Q: The target is cytoplasmic dynein light chain 1 from Neoptera, with the sequence: MSDRKAVIKNADMSEEMQQDAVDCATQALEKYNIEKDIAAYIKKEFDKKYNPTWHCIVGRNFGSYVTHETRHFIYFYLGQVAILLFKSG
The starting minibinder is: PPPPRRFIMIVYIEDENEEDVVVEIYLRLEGSEEPIHIVAVADNRRAAREIIRILLRGFIAAARRGPLFGGGPMTPENVRIIILDDEEEEQQ

The two are predicted to dock like this:
Amino acid sequence: MSDRKAVIKNADMSEEMQQDAVDCATQALEKYNIEKDIAAYIKKEFDKKYNPTWHCIVGRNFGSYVTHETRHFIYFYLGQVAILLFKSG
Amino acid sequence: PPPPRRFIMIVYIEDENEEDVVVEIYLRLEGSEEPIHIVAVADNRRAAREIIRILLRGFIAAARRGPLFGGGPMTPENVRIIILDDEEEEQQ
Repeated sequence: MSDRKAVIKNADMSEEMQQDAVDCATQALEKYNIEKDIAAYIKKEFDKKYNPTWHCIVGRNFGSYVTHETRHFIYFYLGQVAILLFKSG
Repeated sequence: PPPPRRFIMIVYIEDENEEDVVVEIYLRLEGSEEPIHIVAVADNRRAAREIIRILLRGFIAAARRGPLFGGGPMTPENVRIIILDDEEEEQQ
């Protein structure tokens, strides 16, 4: 089992929420191979735990451009997957 | 003189499992560079369009602070947006 390295690039949320995001993404990547399924899992878990409405975006090389316009966000890598999770205002 | 280069944003909006709407976005500078590829999941098409607006505003705001893909500022006037939404394709 390969270890997935978590690298938090930028965040505007509590340390507890940051850890939850990383844990949730880890679970998503264990269950799913497809970016849409990963994004859906993470968004829905955060909607349940921290109230709607969260958006989860999965891809590569995008978070540095959009973090200026989001609130309560985390942008991180888990392995080679870039994840932006943020709450819509 | 050569035409000004544009940023191209291709947006796919597609139903998933009748409960979710998947948004796939490819953003690139015309004629250059690997695109930014983004996948997001929304509760419905209204939410999907709001995510698209948020992302576009974010790209424009970020580009004002520095060049995006080395192509200069991204503005509403120099971005071409192509939306591929199966349900709305036939209405227009």

A: All structures and outcomes here are computed rather than measured, with each effect judged by comparing predicted interfaces.

Q: The binder's Gly58, in its first helix, grazes target Tyr65, Val66 and Glu69. What does G58N do?

A: It is predicted to be harmless. Asn58 rests against target Tyr65 and hydrogen-bonds to the backbone of Val66 and Thr67, without evident benefit. The starting design remains the template, the best design so far.

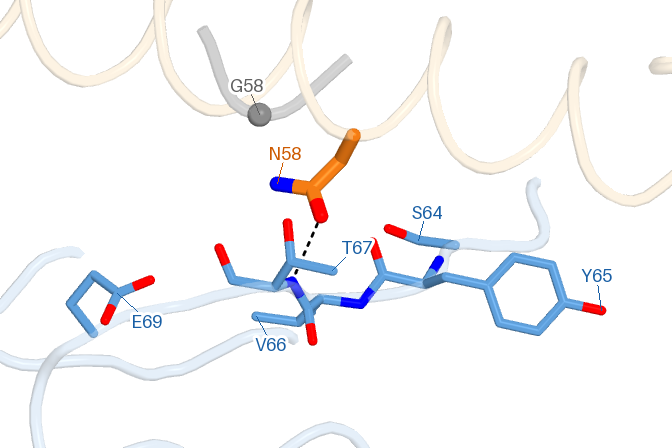
G58N near target Tyr65, Val66 and Thr67, with the old residue gray, the new one orange and the target's residues blue. Dashes in these pictures mark polar contacts in a single prediction; the discussion ignores those that don't recur across predictions.

Q: And L55I, where the helix's leucine lies against target Ile57 and Val66?

A: Predicted binding is about the same, so the template stands. Ile55 keeps only target Ile57, which suggests the Val66 contact is dispensable here.

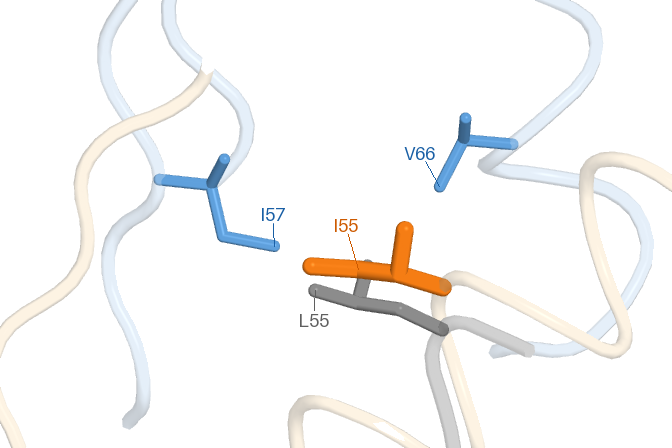
L55I beside target Ile57 and Val66.

Q: In the binder's third strand, His37 skims target Val58, Gly59 and Arg60. Val39 meets target Glu35 and Lys36 and pairs backbones with Val58, while Val41 covers target Ala39 and Ala40. What about H37Q+V39M+V41Y?

A: The modelled interface holds level, and nothing is kept. Gln37 stays marginal, Met39 retains the backbone pairing, and Tyr41 extends to target Lys43 and Lys44. Binder Glu50 gains a hydrogen bond to target Ser88 as Asp20 loses its salt bridge to target Lys44, so gains and losses may cancel.

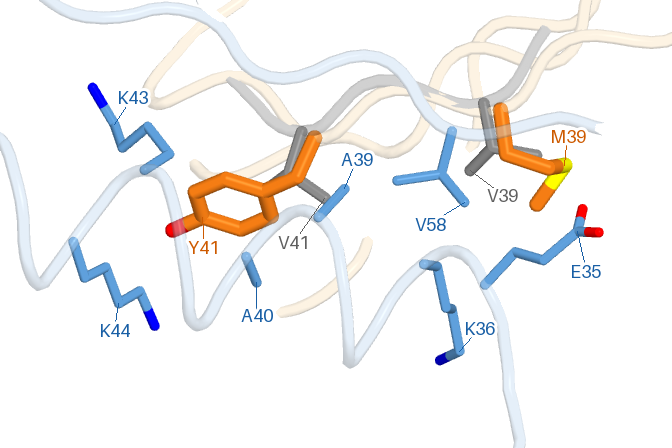
V41Y and V39M among target Glu35, Ala40, Lys43, Lys44 and Val58.

Q: What if V41L alone replaces that valine over target Ala39 and Ala40?

A: It is computed to be neutral, and valine stays. Leu41 contacts target Ala40, so the site seems to tolerate another hydrophobic shape.

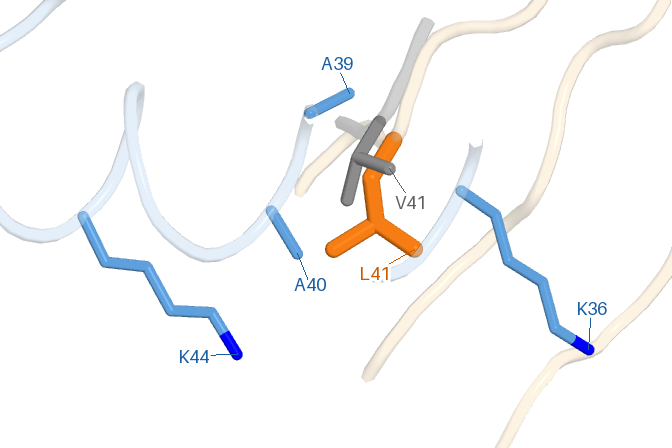
V41L near target Ala39 and Ala40.

Q: V41M+R57D+G58V alters that valine, the glycine near target Tyr65, and Arg57, which brushes target Glu69. How does it fare?

A: This variant is predicted to bind worse and is dropped. It has no reliable placement from which to read contacts. Asp57 might repel target Glu69, but the three changes cannot be separated.

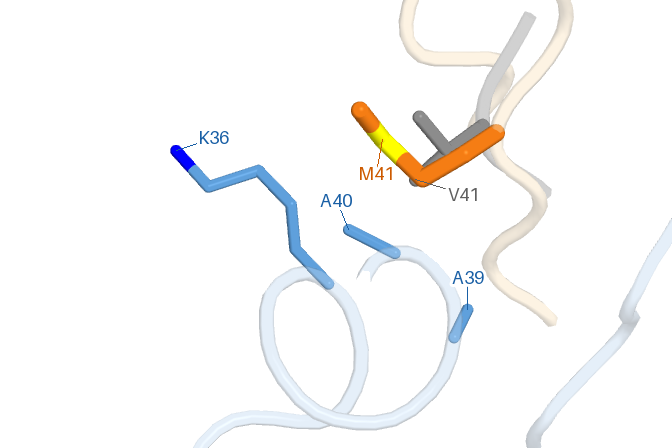
V41M with target Lys36, Ala39 and Ala40.

Q: What comes of H37Y, given the histidine's faint contact with target Val58, Gly59 and Arg60?

A: The modelled interface improves, making this the template. Tyr37 lies against target Glu35, and binder Val39 adds packing against target Val58. The larger ring probably reaches surface that histidine leaves uncovered.

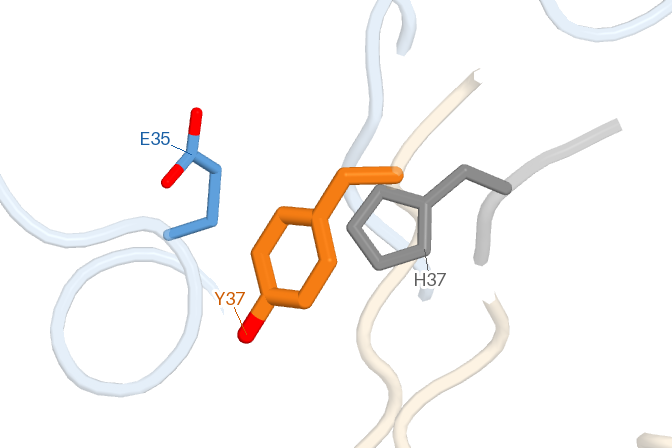
H37Y beside target Glu35.

Q: Binder Glu16 and Asp43 form salt bridges with target Lys36 and Lys43, though Asp43 also sits near target Asp47. Binder Ala40 touches target Ile57. What does E16D+A40V+D43L do?

A: It is expected to be a far weaker binder and is discarded. No dependable pose emerges. Shortening one acid and removing another could cost both bridges, and valine could crowd the strand, but neither explanation is isolated.

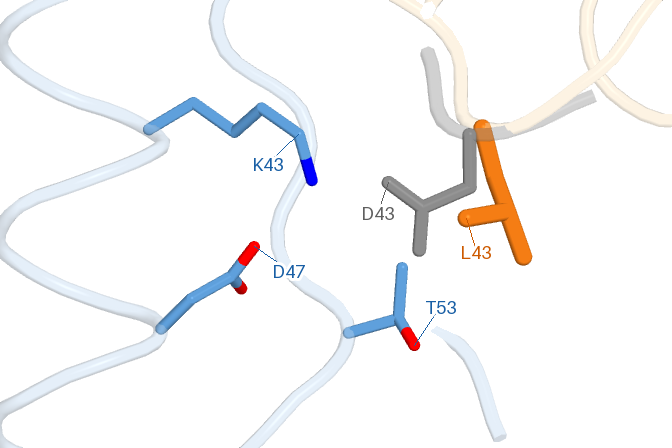
D43L near target Lys43, Asp47 and Thr53.

Q: Binder Val39 now touches target Glu35, Lys36 and Val58. And V39Y?

A: The change is computed to be unfavorable, so valine remains. Tyr39 keeps the backbone hydrogen bond to target Val58 but loses the packing there, and binder Tyr37 leaves target Glu35. Two nearby rings may compete for room.

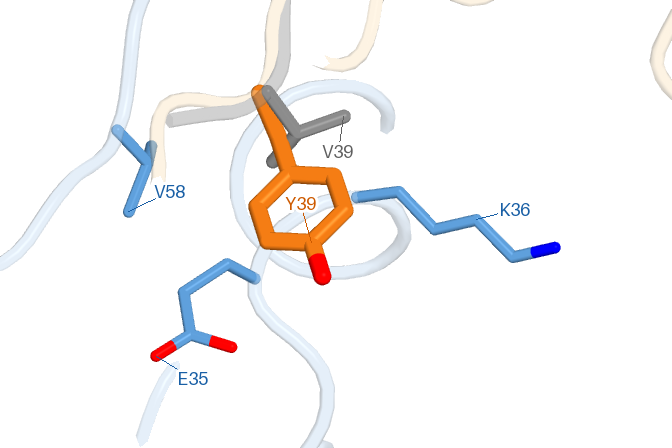
V39Y among target Glu35, Lys36 and Val58.

Q: In the helix, Ala47 just reaches target His55, and Ala61 rests on target Tyr65. What about A47E+A61R?

A: Together they are predicted to be helpful, and both enter the template. Glu47 packs against target His55, and Arg61 keeps target Tyr65. Binder Val41 shifts from target Ala39 to Lys36, while binder Val22 and Ile36 shed some packing. Glutamate's longer reach may help, though neither change is tested alone.

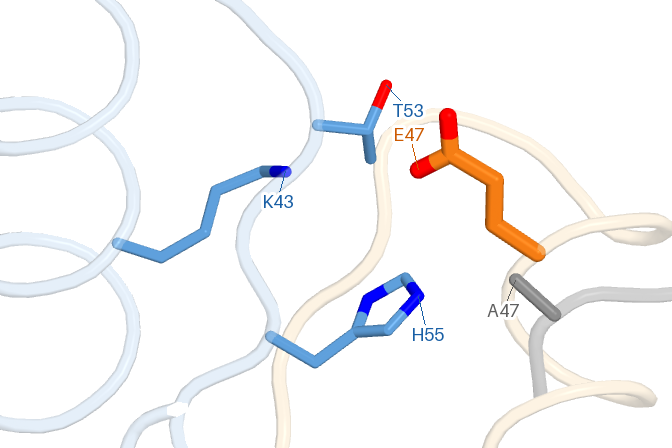
A47E near target Lys43, Thr53 and His55.

Q: How about V39M+V41D, with Val39 paired to target Val58 and Val41 against target Lys36 and Ala40?

A: The modelled interface deteriorates sharply, leaving no trustworthy pose, and the template is unchanged. Since Met39 appears in an earlier neutral variant, suspicion falls on Asp41, whose charge would be costly to bury against alanine.

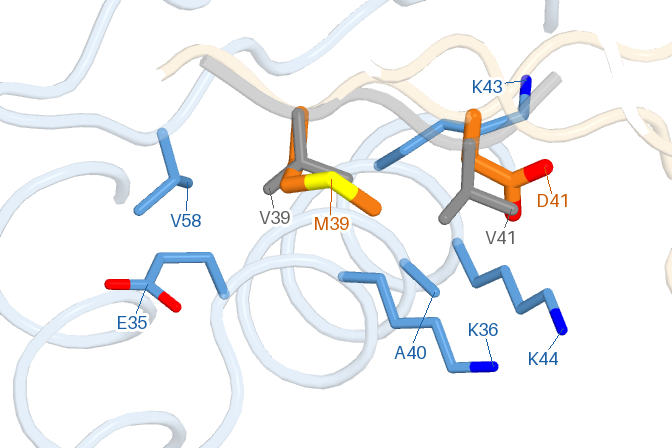
V39M and V41D with target Glu35, Lys36, Ala40 and Val58.

Q: D20Y+I36F+V41N replaces the aspartate bridging to target Lys44, the isoleucine on target Phe62, and the same Val41. What happens?

A: It is predicted to bind far worse and is set aside, its placement uncertain. A polar residue at binder position 41 is again a plausible cause, although either new ring could contribute.

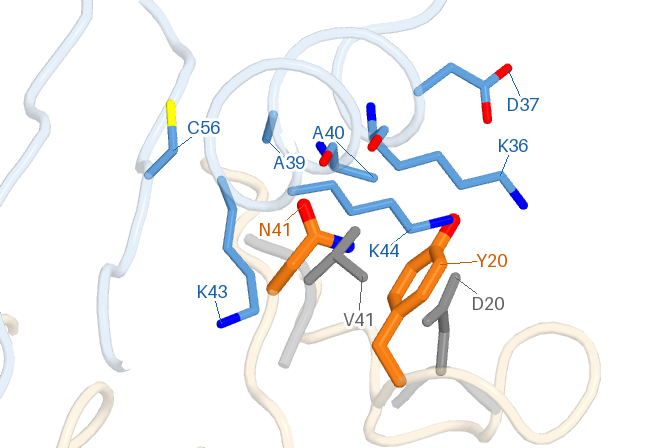
V41N and D20Y near target Lys36, Ala40 and Lys44.

Q: Binder Ala40, Ile51 and Leu55 all contact target Ile57, and Ile51 also meets target His55. What does A40I+I51T+L55V give?

A: The combination is computed to be strongly unfavorable and is not kept. All three new residues only skim the target, and binder Val39 loses its packing against target Val58. Small gains elsewhere apparently cannot offset loosening this hydrophobic cluster.

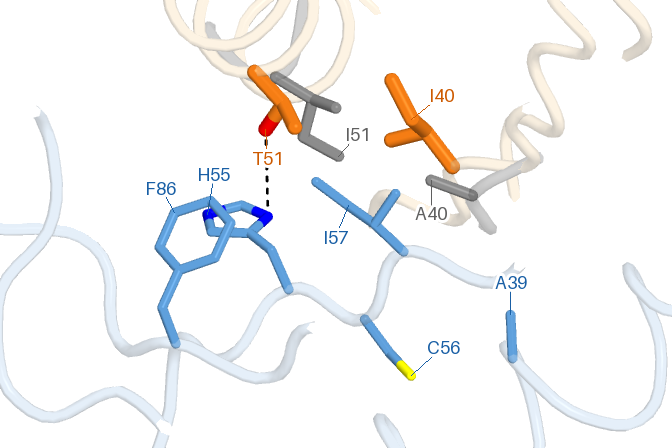
I51T and A40I among target His55, Cys56, Ile57 and Phe86.

Q: And I38M, where the strand's isoleucine lies against target Ile57 and Phe62?

A: This variant is expected to be a stronger binder and becomes the template. Met38 has the same partners, and binder Tyr37 loses target Glu35, so the contacts do not explain the gain. Flexible, unbranched methionine may simply fit more comfortably.

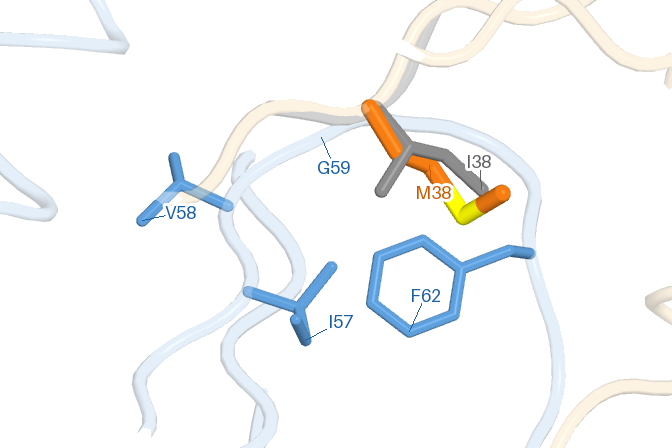
I38M beside target Ile57 and Phe62.

Q: The binder's loop residue Pro35 has no consistent target contact. What does P35E change?

A: Predicted binding hardly moves, so proline stays. The glutamate only brushes target Asn61. Binder Tyr37 regains target Glu35 and pairs backbones with target Arg60, but binder Glu47 and Glu50 lose polar links to target Lys43 and Ser88, perhaps an even trade.

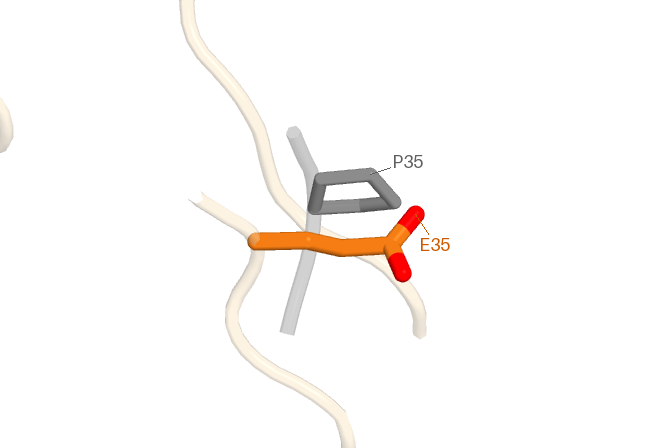
P35E, with no target residue near enough to draw.

Q: What about D20Y+L68E? Asp20 bridges to target Lys44, while Leu68, in a loop, currently has no stable partner.

A: The pair is predicted to be harmful and is dropped. Tyr20 lies against target Ala40 and Lys44, and Glu68 hydrogen-bonds to target Tyr65. These contacts may not repay losing both Asp20's salt bridge and binder Glu47's bridge to target Lys43.

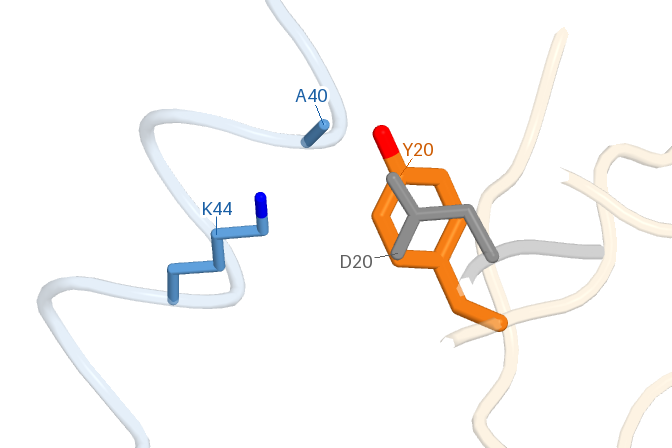
D20Y beside target Ala40 and Lys44.

Q: Binder Gly58 grazes target Tyr65, Arg61 leans on that same ring, and Pro67 makes no lasting contact. How does G58A+R61E+P67R fare?

A: It is predicted to bind better, and all three changes join the template. Ala58 settles against target Val66, while Glu61 and Arg67 only skim target His68 and Tyr65. Binder Pro35 and Tyr37 gain backbone hydrogen bonds to target Asn61 and Arg60. Alanine may steady the helix and fill a small gap, but the credit belongs to the set.

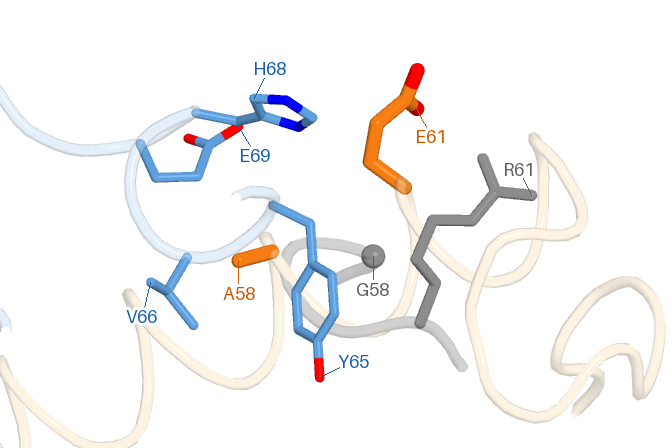
R61E and G58A near target Tyr65, Val66, His68 and Glu69, with the old binder overlaid on the new pose.

Q: And D20Y+E61R, with Asp20 bridging to target Lys44 and Glu61 just reaching target His68?

A: The modelled interface deteriorates greatly, so the template stands. Tyr20 again covers target Ala40 and Lys44, and binder Arg61 and Glu19 form salt bridges with target Glu69 and Lys44. Asp20's bridge and Val39's packing against target Val58 disappear, but the contacts hardly explain so large a drop.

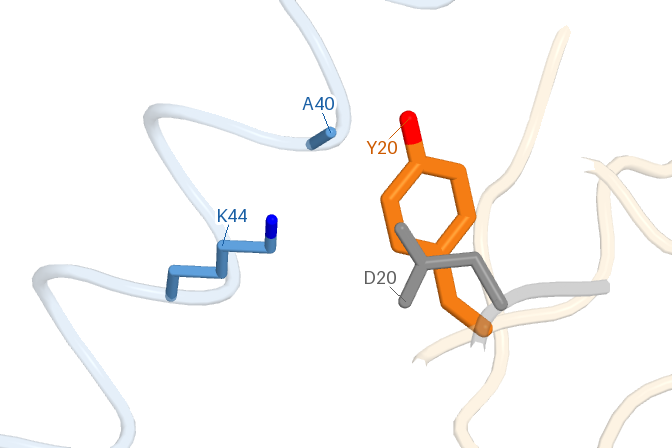
D20Y with target Ala40 and Lys44.

Q: Which design is best overall?

A: The one carrying H37Y+I38M+A47E+G58A+A61E+P67R relative to the start. It is predicted to bind far better than the starting design, with a confidently modelled interface. Its sequence is: PPPPRRFIMIVYIEDENEEDVVVEIYLRLEGSEEPIYMVAVADNRREAREIIRILLRAFIEAARRGRLFGGGPMTPENVRIIILDDEEEEQQ

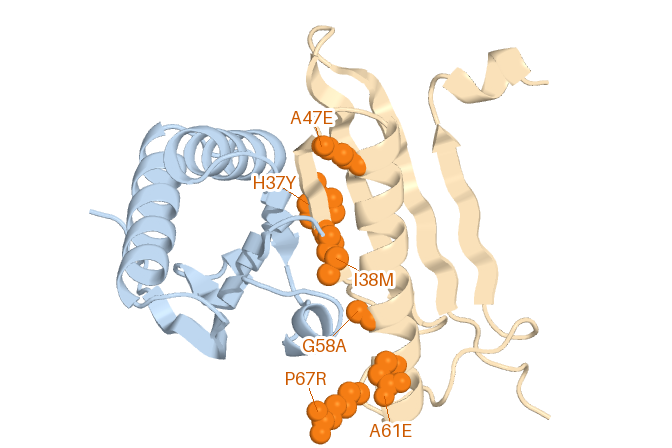
The whole final complex, with the target pale blue, the binder pale orange and side chains that differ from the start as orange spheres.

Q: What does this target want from a binder?

A: The predictions favor a strand that pairs backbones with target Val58 and Arg60. Along it, they favor tyrosine at binder position 37, methionine at 38 against target Ile57 and Phe62, compact valine at 39, and a hydrophobic side chain at 41. Beside it, they favor a helix with sizeable nonpolar residues at 51 and 55, facing target His55 and Val66. Binder Glu47 and Ala58 belong to favorable combinations, and binder Glu16, Asp20 and Asp43 supply acids for target Lys36, Lys44 and Lys43.

On the binder, the predictions argue against tyrosine at 39. Less certainly, because these changes come in groups, they also disfavor aspartate or asparagine at 41, tyrosine at 20, disturbing the acids at 16 and 43, and enlarging Ala40 or shrinking Ile51 and Leu55. An added hydrogen bond or salt bridge does not by itself ensure better predicted binding.